The target was the ATP-cone from Caloramator.

Target sequence: MKVIKKDGRVEEFYKDKIITSIENASDDVKEPLTMSDVENVVREVEKNLLNLNKKEVTTHEIRQVIIEVLKNFGFNDVAEAYKNFI

Starting antibody Fv, numbered sequentially along each chain: VH: EVQLVESGGGLVQPGRSLRLSCTTSGFTSSDYRMSWFRQAPGKGLEWVGFIKNKMKGYTAEYAAFVKGRFTISRDDSRSIAYLQMTSLKPEDTAVYYCSRLDTDLLALEYWGQGTLVTVSS VL: DILMTQTPLSLSVTPGQPASISCKSSQSLENDLGLTLVYWYLQKPGQSPQLLIYEVSNRASGVPERFSGSGSGTDFTLKIRRVEAEDVGVYYCMQINKKTITFGQGTKVEIK

Backbone model:
């Protein structure tokens, strides 16, 4: 199980992973996200992860936040693609 | 309650064909990857292949030993996944299991009881 | 292809003593989402496989706390802090990726 810590290097590494994972899922749908959409989703994901108020956040928790943010933005097809990425 | 039940096993001669079924209930089958596994008597678990869900276009992947002899398919309207086996060999003798990949846990939590296939002259 | 190599292949344990099983993969198992999809299963005699641990270290529902999983990269470990008679069976590590699912060879655990 991987975790994100409030270490700048670790946080930046996982942010890049989060962006890439959303882009990969978005490329699987008919109406892919724009770069602006991805940036907005990632910003909201980071906000929600910080609001958990935890020193460490698990990869499972990150995955759940990403799915919920995508749904809340109305990107339901991308959310389903993300759930089924593997 | 999630359930998976394998059926269609039996005694078959080498070179013949057999189709196994995995009948499922308690979930929307089109949402899940379905996987087949086998276990030869006294041996370990071995992956046979899987078929992805509707979202991923029902594409399938197979273990190397399959070499085109087996085909996995599904009929989500009936909640059944199939393993079509052809050109059967004695080394295909095993208990065959199905399982689904849970999308929340990303895990194969539920397994059927298995169905025995015996390939012998 | 990914290989999962378990050691030991057989383990005889006095009740109440700890047990440890190693699983090594032929390559790193972290996927594009940053997940490491490594699992531990127990197959008791005459039964279907039972999930113990998912995603390296999470216990499945109903799994006793004496079971723990750990590891990263290519090295993964299942530990049983105090082995009980009901823990006998064959333990398998397993990985899932986009194209394959791979089991280790299994570790038979017996009570001596």

All structures were computed rather than measured, as was every verdict on whether a change strengthened, weakened or maintained binding.

The first mutant combined light Leu33→Met and Gly34→Phe in CDR-L1 and was predicted to improve binding. Met33 kept the leucine's contacts with target Ser21, Tyr82 and Phe85 and added a hydrogen bond from its backbone to Arg63. Where glycine had only grazed the target, Phe34 lay against Lys17, Ile18, Ser21, Thr59, Ile62 and Arg63, plausibly burying nonpolar helical surface. The pose shifted too, giving heavy Asp104 a salt bridge to target Lys83, so neither replacement could take sole credit. This became the parent sequence.

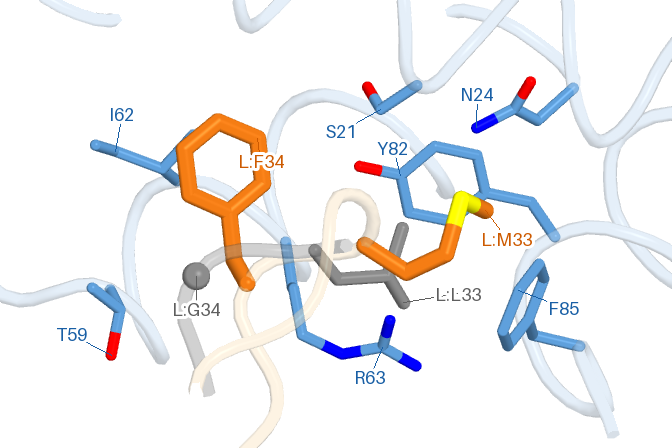
Light Leu33→Met and Gly34→Phe near target Ser21, Ile62, Arg63 and Phe85, with old side chains gray, new ones orange and target residues blue. In every panel, a dashed line is a polar contact in that particular model; the description keeps to bonds found in a majority of the models.

With heavy Arg33→Phe in CDR-H1 and light Phe34→Trp and Leu35→Phe, the predicted effect was strongly negative. No reliable pose emerged. Phenylalanine could not reproduce Arg33's hydrogen bond to the backbone of target Ile86, and two enlarged neighbors may have crowded CDR-L1 near target Arg63.

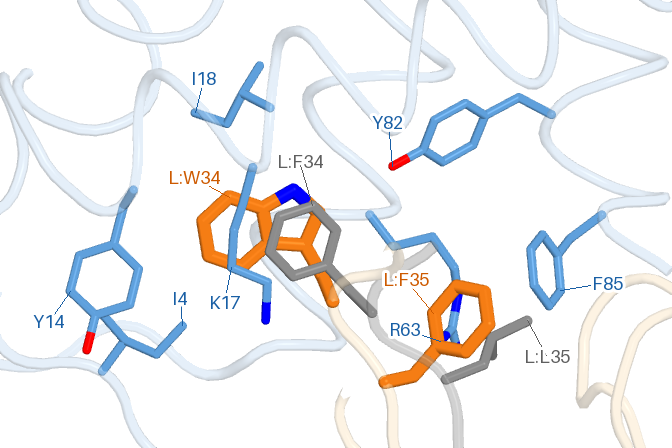
Light Phe34→Trp and Leu35→Phe with target Lys17, Ile18, Arg63 and Phe85.

Heavy Ser29→Leu in CDR-H1, heavy Thr103→Asn in CDR-H3 and light Ile96→Leu in CDR-L3 together left predicted binding essentially unchanged. Heavy position 29 stayed clear of the target, Asn103 met target Asn84 as threonine had, and Leu96 still touched Ile86. These conservative exchanges at the interface were not retained.

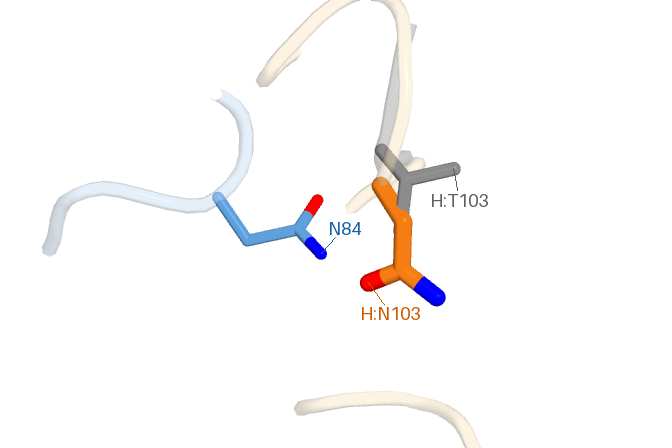
Heavy Thr103→Asn beside target Asn84.

Pairing heavy Asp104→Tyr in CDR-H3 with light Lys98→Glu in CDR-L3 was expected to reduce affinity. Tyr104 gave up the salt bridge to target Lys83 and only brushed Gln64, while light residue 98 moved from target Phe85 to Ile86. Light Glu30 also lost salt bridges to target Lys5 and Arg9, so poorer charge pairing was a likely cause.

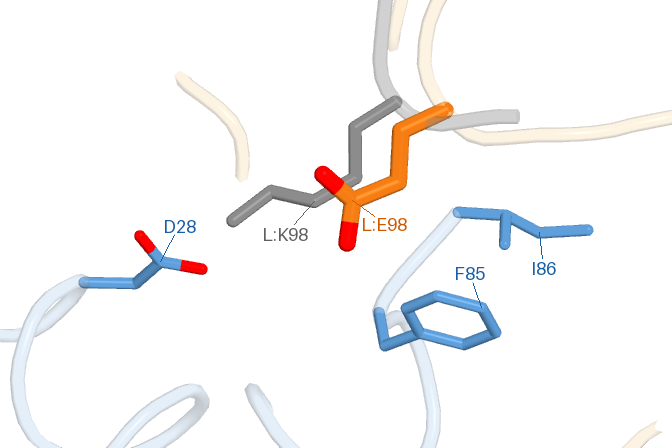
Light Lys98→Glu with target Asp28, Phe85 and Ile86.

The mutant carrying heavy Leu106→Ser in CDR-H3 and light Met33→Ile was predicted to bind far worse, and could not be placed with confidence. Serine removed a hydrophobic partner of target Ile86, and branched isoleucine may have fitted less well than flexible methionine among Ser21, Tyr82 and Phe85.

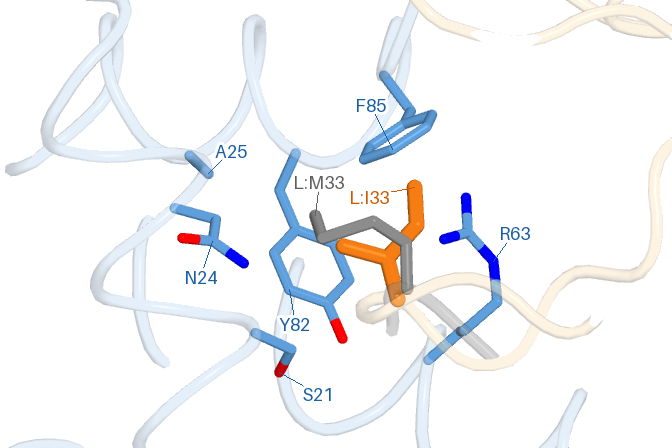
Light Met33→Ile among target Ser21, Arg63, Tyr82 and Phe85.

Heavy Leu106→Thr with light Leu37→Arg in CDR-L1 also made the modelled interface deteriorate sharply. The pose was again uncertain. Both leucines had rested against target Ile86, whose aliphatic side chain would presumably be poorly served by a small polar residue and a charge.

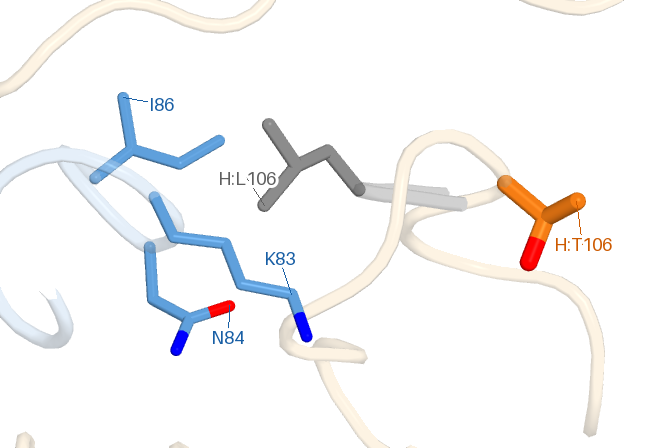
Heavy Leu106→Thr, superposed on the parent's pose, near target Lys83, Asn84 and Ile86.

Next, heavy Thr103→Gln and light Phe34→Trp were predicted to impair binding. Gln103 kept the contact with target Asn84 and gained a hydrogen bond through its backbone to Arg63. Trp34 still reached target Lys17, Ile18, Thr59 and Ile62 but lost Ser21 and Arg63, suggesting that the larger ring sat less snugly.

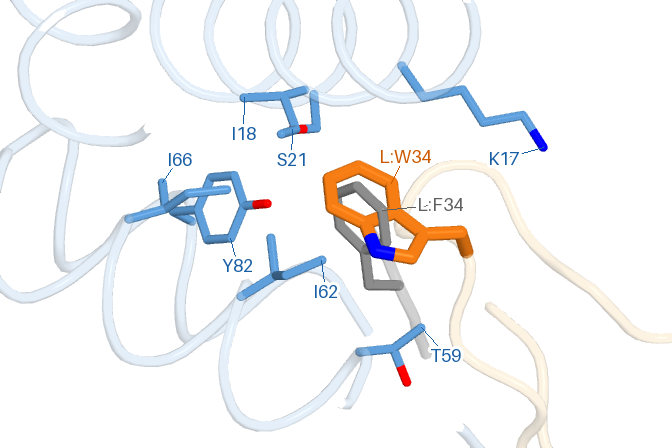
Light Phe34→Trp with target Lys17, Ile18, Ser21, Thr59 and Ile62.

For heavy Thr103→Asp with light Phe34→Ala and Ile96→Arg, the predicted effect was severely negative. No dependable complex was obtained. Alanine discarded the ring that had spanned the target helices, while the other replacements put charges where neutral residues had met target Asn84 and Ile86. Any of these could have contributed.

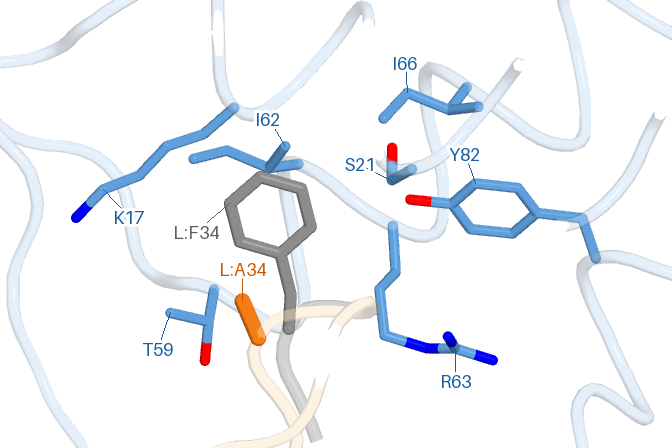
Light Phe34→Ala, overlaid on the parent's pose, with target Lys17, Ser21, Ile62 and Arg63.

A mutant with heavy Lys52→Val in CDR-H2 and light Met33→Ala was predicted to bind worse. Val52 lost the lysine's marginal contact with target Ile86. Ala33 preserved the backbone hydrogen bond to target Arg63 and the Phe85 contact but no longer reached Ser21 or Tyr82, and light Phe34 lost Ser21 as well. Methionine's length therefore seemed useful.

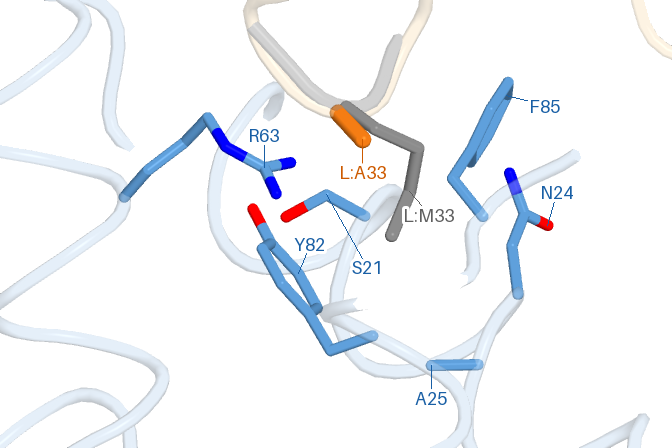
Light Met33→Ala with target Ser21, Arg63, Tyr82 and Phe85.

Heavy Arg33→Val and Thr103→Asn, together with light Leu35→Ala, were expected to enhance affinity. Val33 surrendered the hydrogen bond to target Ile86 and scarcely reached that residue, Asn103 stayed against Asn84, and light residue 35 moved from target Arg63 to Phe85. Heavy Lys52 now engaged Ile86, and heavy Leu106 and light Asn31 met Phe85. The smaller side chains may have let the target's C-terminus settle closer, offsetting the loss of light Glu30's salt bridges to target Lys5 and Arg9. All three replacements entered the parent sequence.

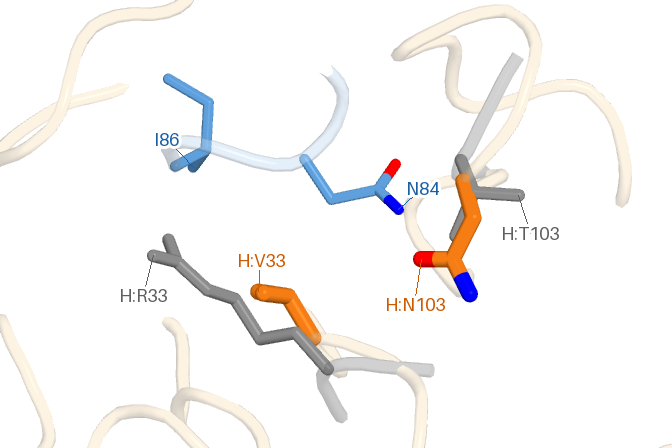
Heavy Thr103→Asn and Arg33→Val near target Asn84 and Ile86.

The modelled interface deteriorated greatly with heavy Asn103→Gly and the CDR-L1 replacements light Asn31→Thr and Asp32→Gly. Gly103 traded the target Asn84 contact for a hydrogen bond from its backbone to Arg63, and heavy Lys56 lost its bond to the backbone of target Phe85. Thr31 still met Phe85, and light residue 32 remained at the fringe of target Ser21. These modest changes hardly explained so large a drop; the glycines may have loosened both loops.

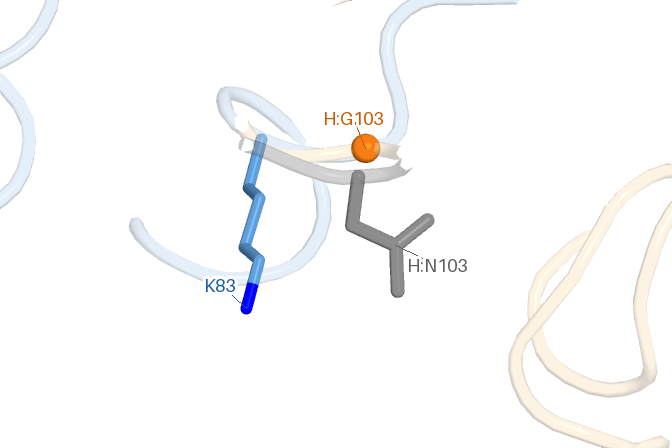
Heavy Asn103→Gly near target Lys83, with the parent superposed on the mutant's pose.

Heavy Ser29→Leu, this time with heavy Leu108→Phe in CDR-H3, was predicted to improve binding. Neither position made lasting contact with the target before or after, so the contacts offered no explanation, although better internal support of the loops was conceivable. Both were carried into the parent sequence.

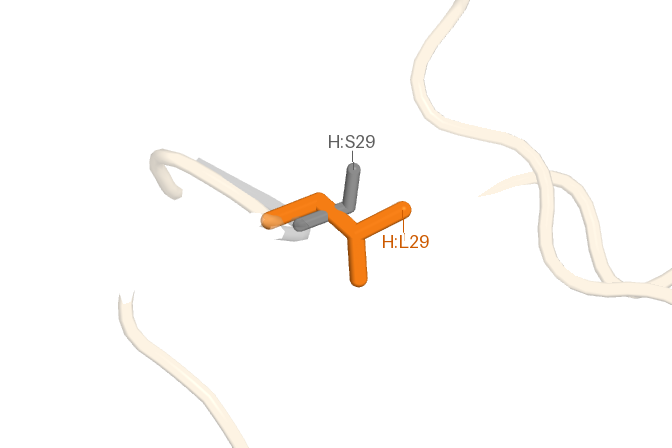
Heavy Ser29→Leu, with no target residue near enough to draw.

Combining heavy Met55→Phe in CDR-H2 with light Phe34→Gly and Lys98→Glu was expected to reduce affinity drastically. The pose was unresolved. Met55 had touched target Ala81 and Lys98 had touched Phe85, while Phe34's patch had grown to include Ile66. Losing that ring probably mattered, but the starting antibody had docked with glycine there, so the other replacements may have shared the blame.

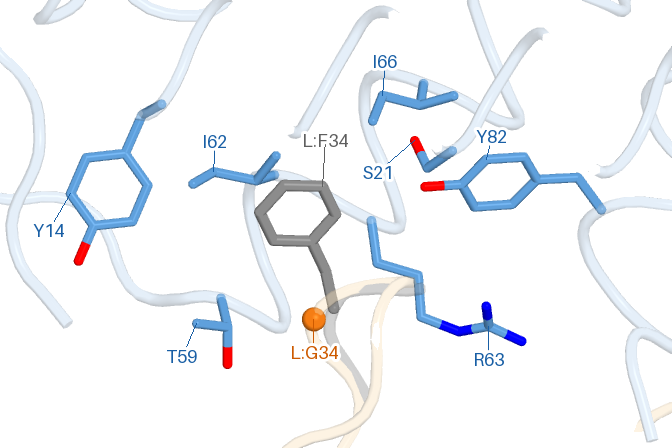
Light Phe34→Gly, placed on the parent's pose, with target Ser21, Ile62, Arg63 and Ile66.

The predicted effect of heavy Gly57→Lys in CDR-H2 plus light Ile96→Leu was neutral. Heavy position 57 stayed off the target, and leucine again matched isoleucine against target Ile86, suggesting that either aliphatic shape would serve. The parent sequence was kept.

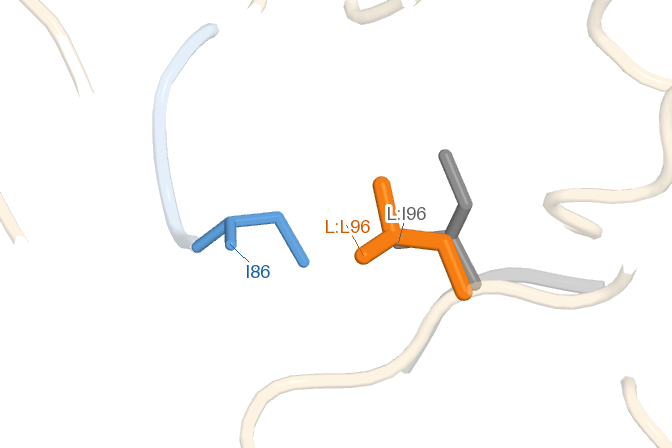
Light Ile96→Leu beside target Ile86.

Light Asp32→Ala with Ala35→Asn was predicted to impair binding severely, and yielded no trustworthy pose. Asp32 had only skirted target Ser21 and Asn24, though it may have helped shape CDR-L1. Ala35 had sat against target Arg63 and Phe85, where a polar amide might have been hard to accommodate.

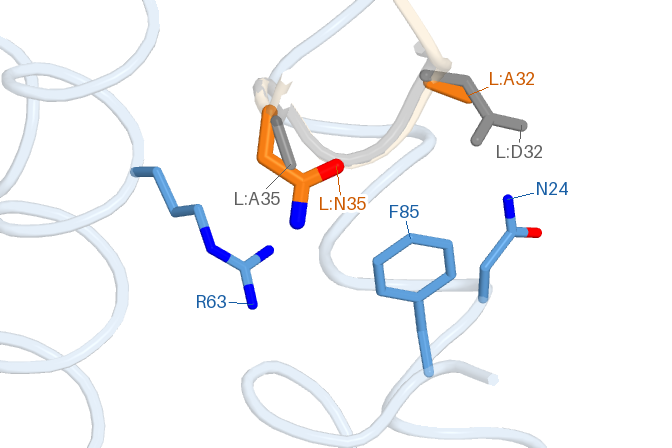
Light Ala35→Asn and Asp32→Ala with target Asn24, Arg63 and Phe85.

The CDR-H2 mutant with heavy Lys52→Tyr and Lys56→Met was predicted to bind much worse. Tyr52 made only glancing contact with target Asn84 and Ile86, loosening the lysine's hold on the latter. Met56 lay against target Asp28 and Ala81 but could form neither the Asp28 salt bridge nor the hydrogen bond to Phe85's backbone. The pose shifted, and new contacts, including a hydrogen bond from heavy Asn53 to target Glu80, apparently failed to compensate.

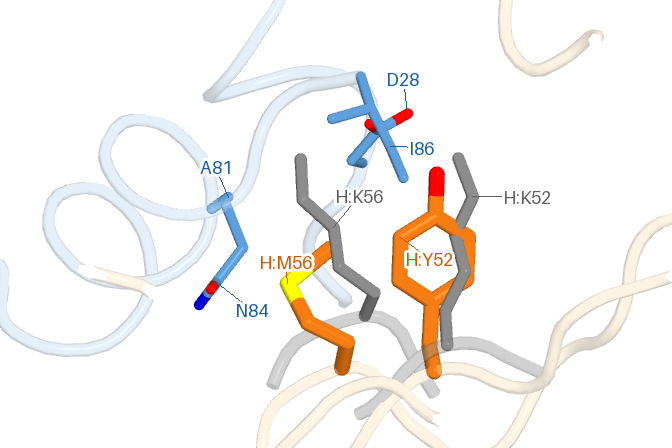
Heavy Lys56→Met and Lys52→Tyr near target Asp28, Ala81, Asn84 and Ile86, with the parent overlaid on the mutant's pose.

The best design carried heavy Ser29→Leu, Arg33→Val, Thr103→Asn and Leu108→Phe with light Leu33→Met, Gly34→Phe and Leu35→Ala. It was predicted to bind far better than the starting antibody, although its modelled interface was only moderately certain.

Final sequence: VH: EVQLVESGGGLVQPGRSLRLSCTTSGFTLSDYVMSWFRQAPGKGLEWVGFIKNKMKGYTAEYAAFVKGRFTISRDDSRSIAYLQMTSLKPEDTAVYYCSRLDNDLLAFEYWGQGTLVTVSS VL: DILMTQTPLSLSVTPGQPASISCKSSQSLENDMFATLVYWYLQKPGQSPQLLIYEVSNRASGVPERFSGSGSGTDFTLKIRRVEAEDVGVYYCMQINKKTITFGQGTKVEIK

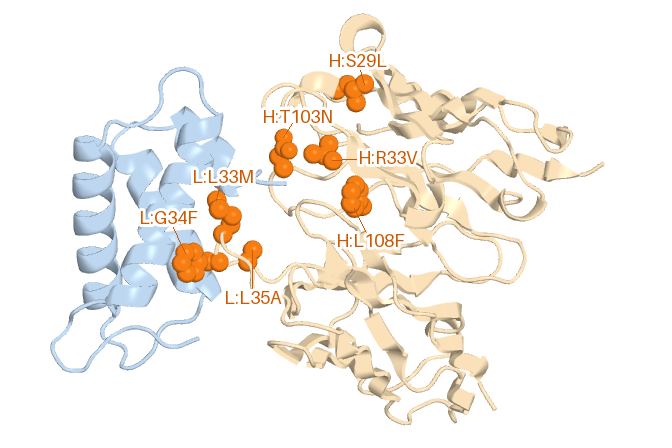
The final complex, with the target pale blue, the antibody pale orange and side chains differing from the start as orange spheres.

Although no replacement was tested alone, the predictions favored covering two largely nonpolar regions of the target. The helical patch around Ile18, Ile62 and Ile66 suited phenylalanine at light 34, with methionine at light 33 reaching target Ser21 and Tyr82. Target Phe85 and Ile86 suited aliphatic residues: leucine at heavy 101, heavy 106 and light 37, isoleucine or leucine at light 96, and a small alanine at light 35. Around these, the favored designs paired heavy Lys56 with target Asp28 and heavy Asp104 with target Lys83, and kept lysines at heavy 52 and light 98. The predictions argued against enlarging or removing the light Phe34 ring, shortening light Met33, making Ile86's aliphatic partners polar or charged, breaking those salt bridges, and introducing glycines into the contacting loops.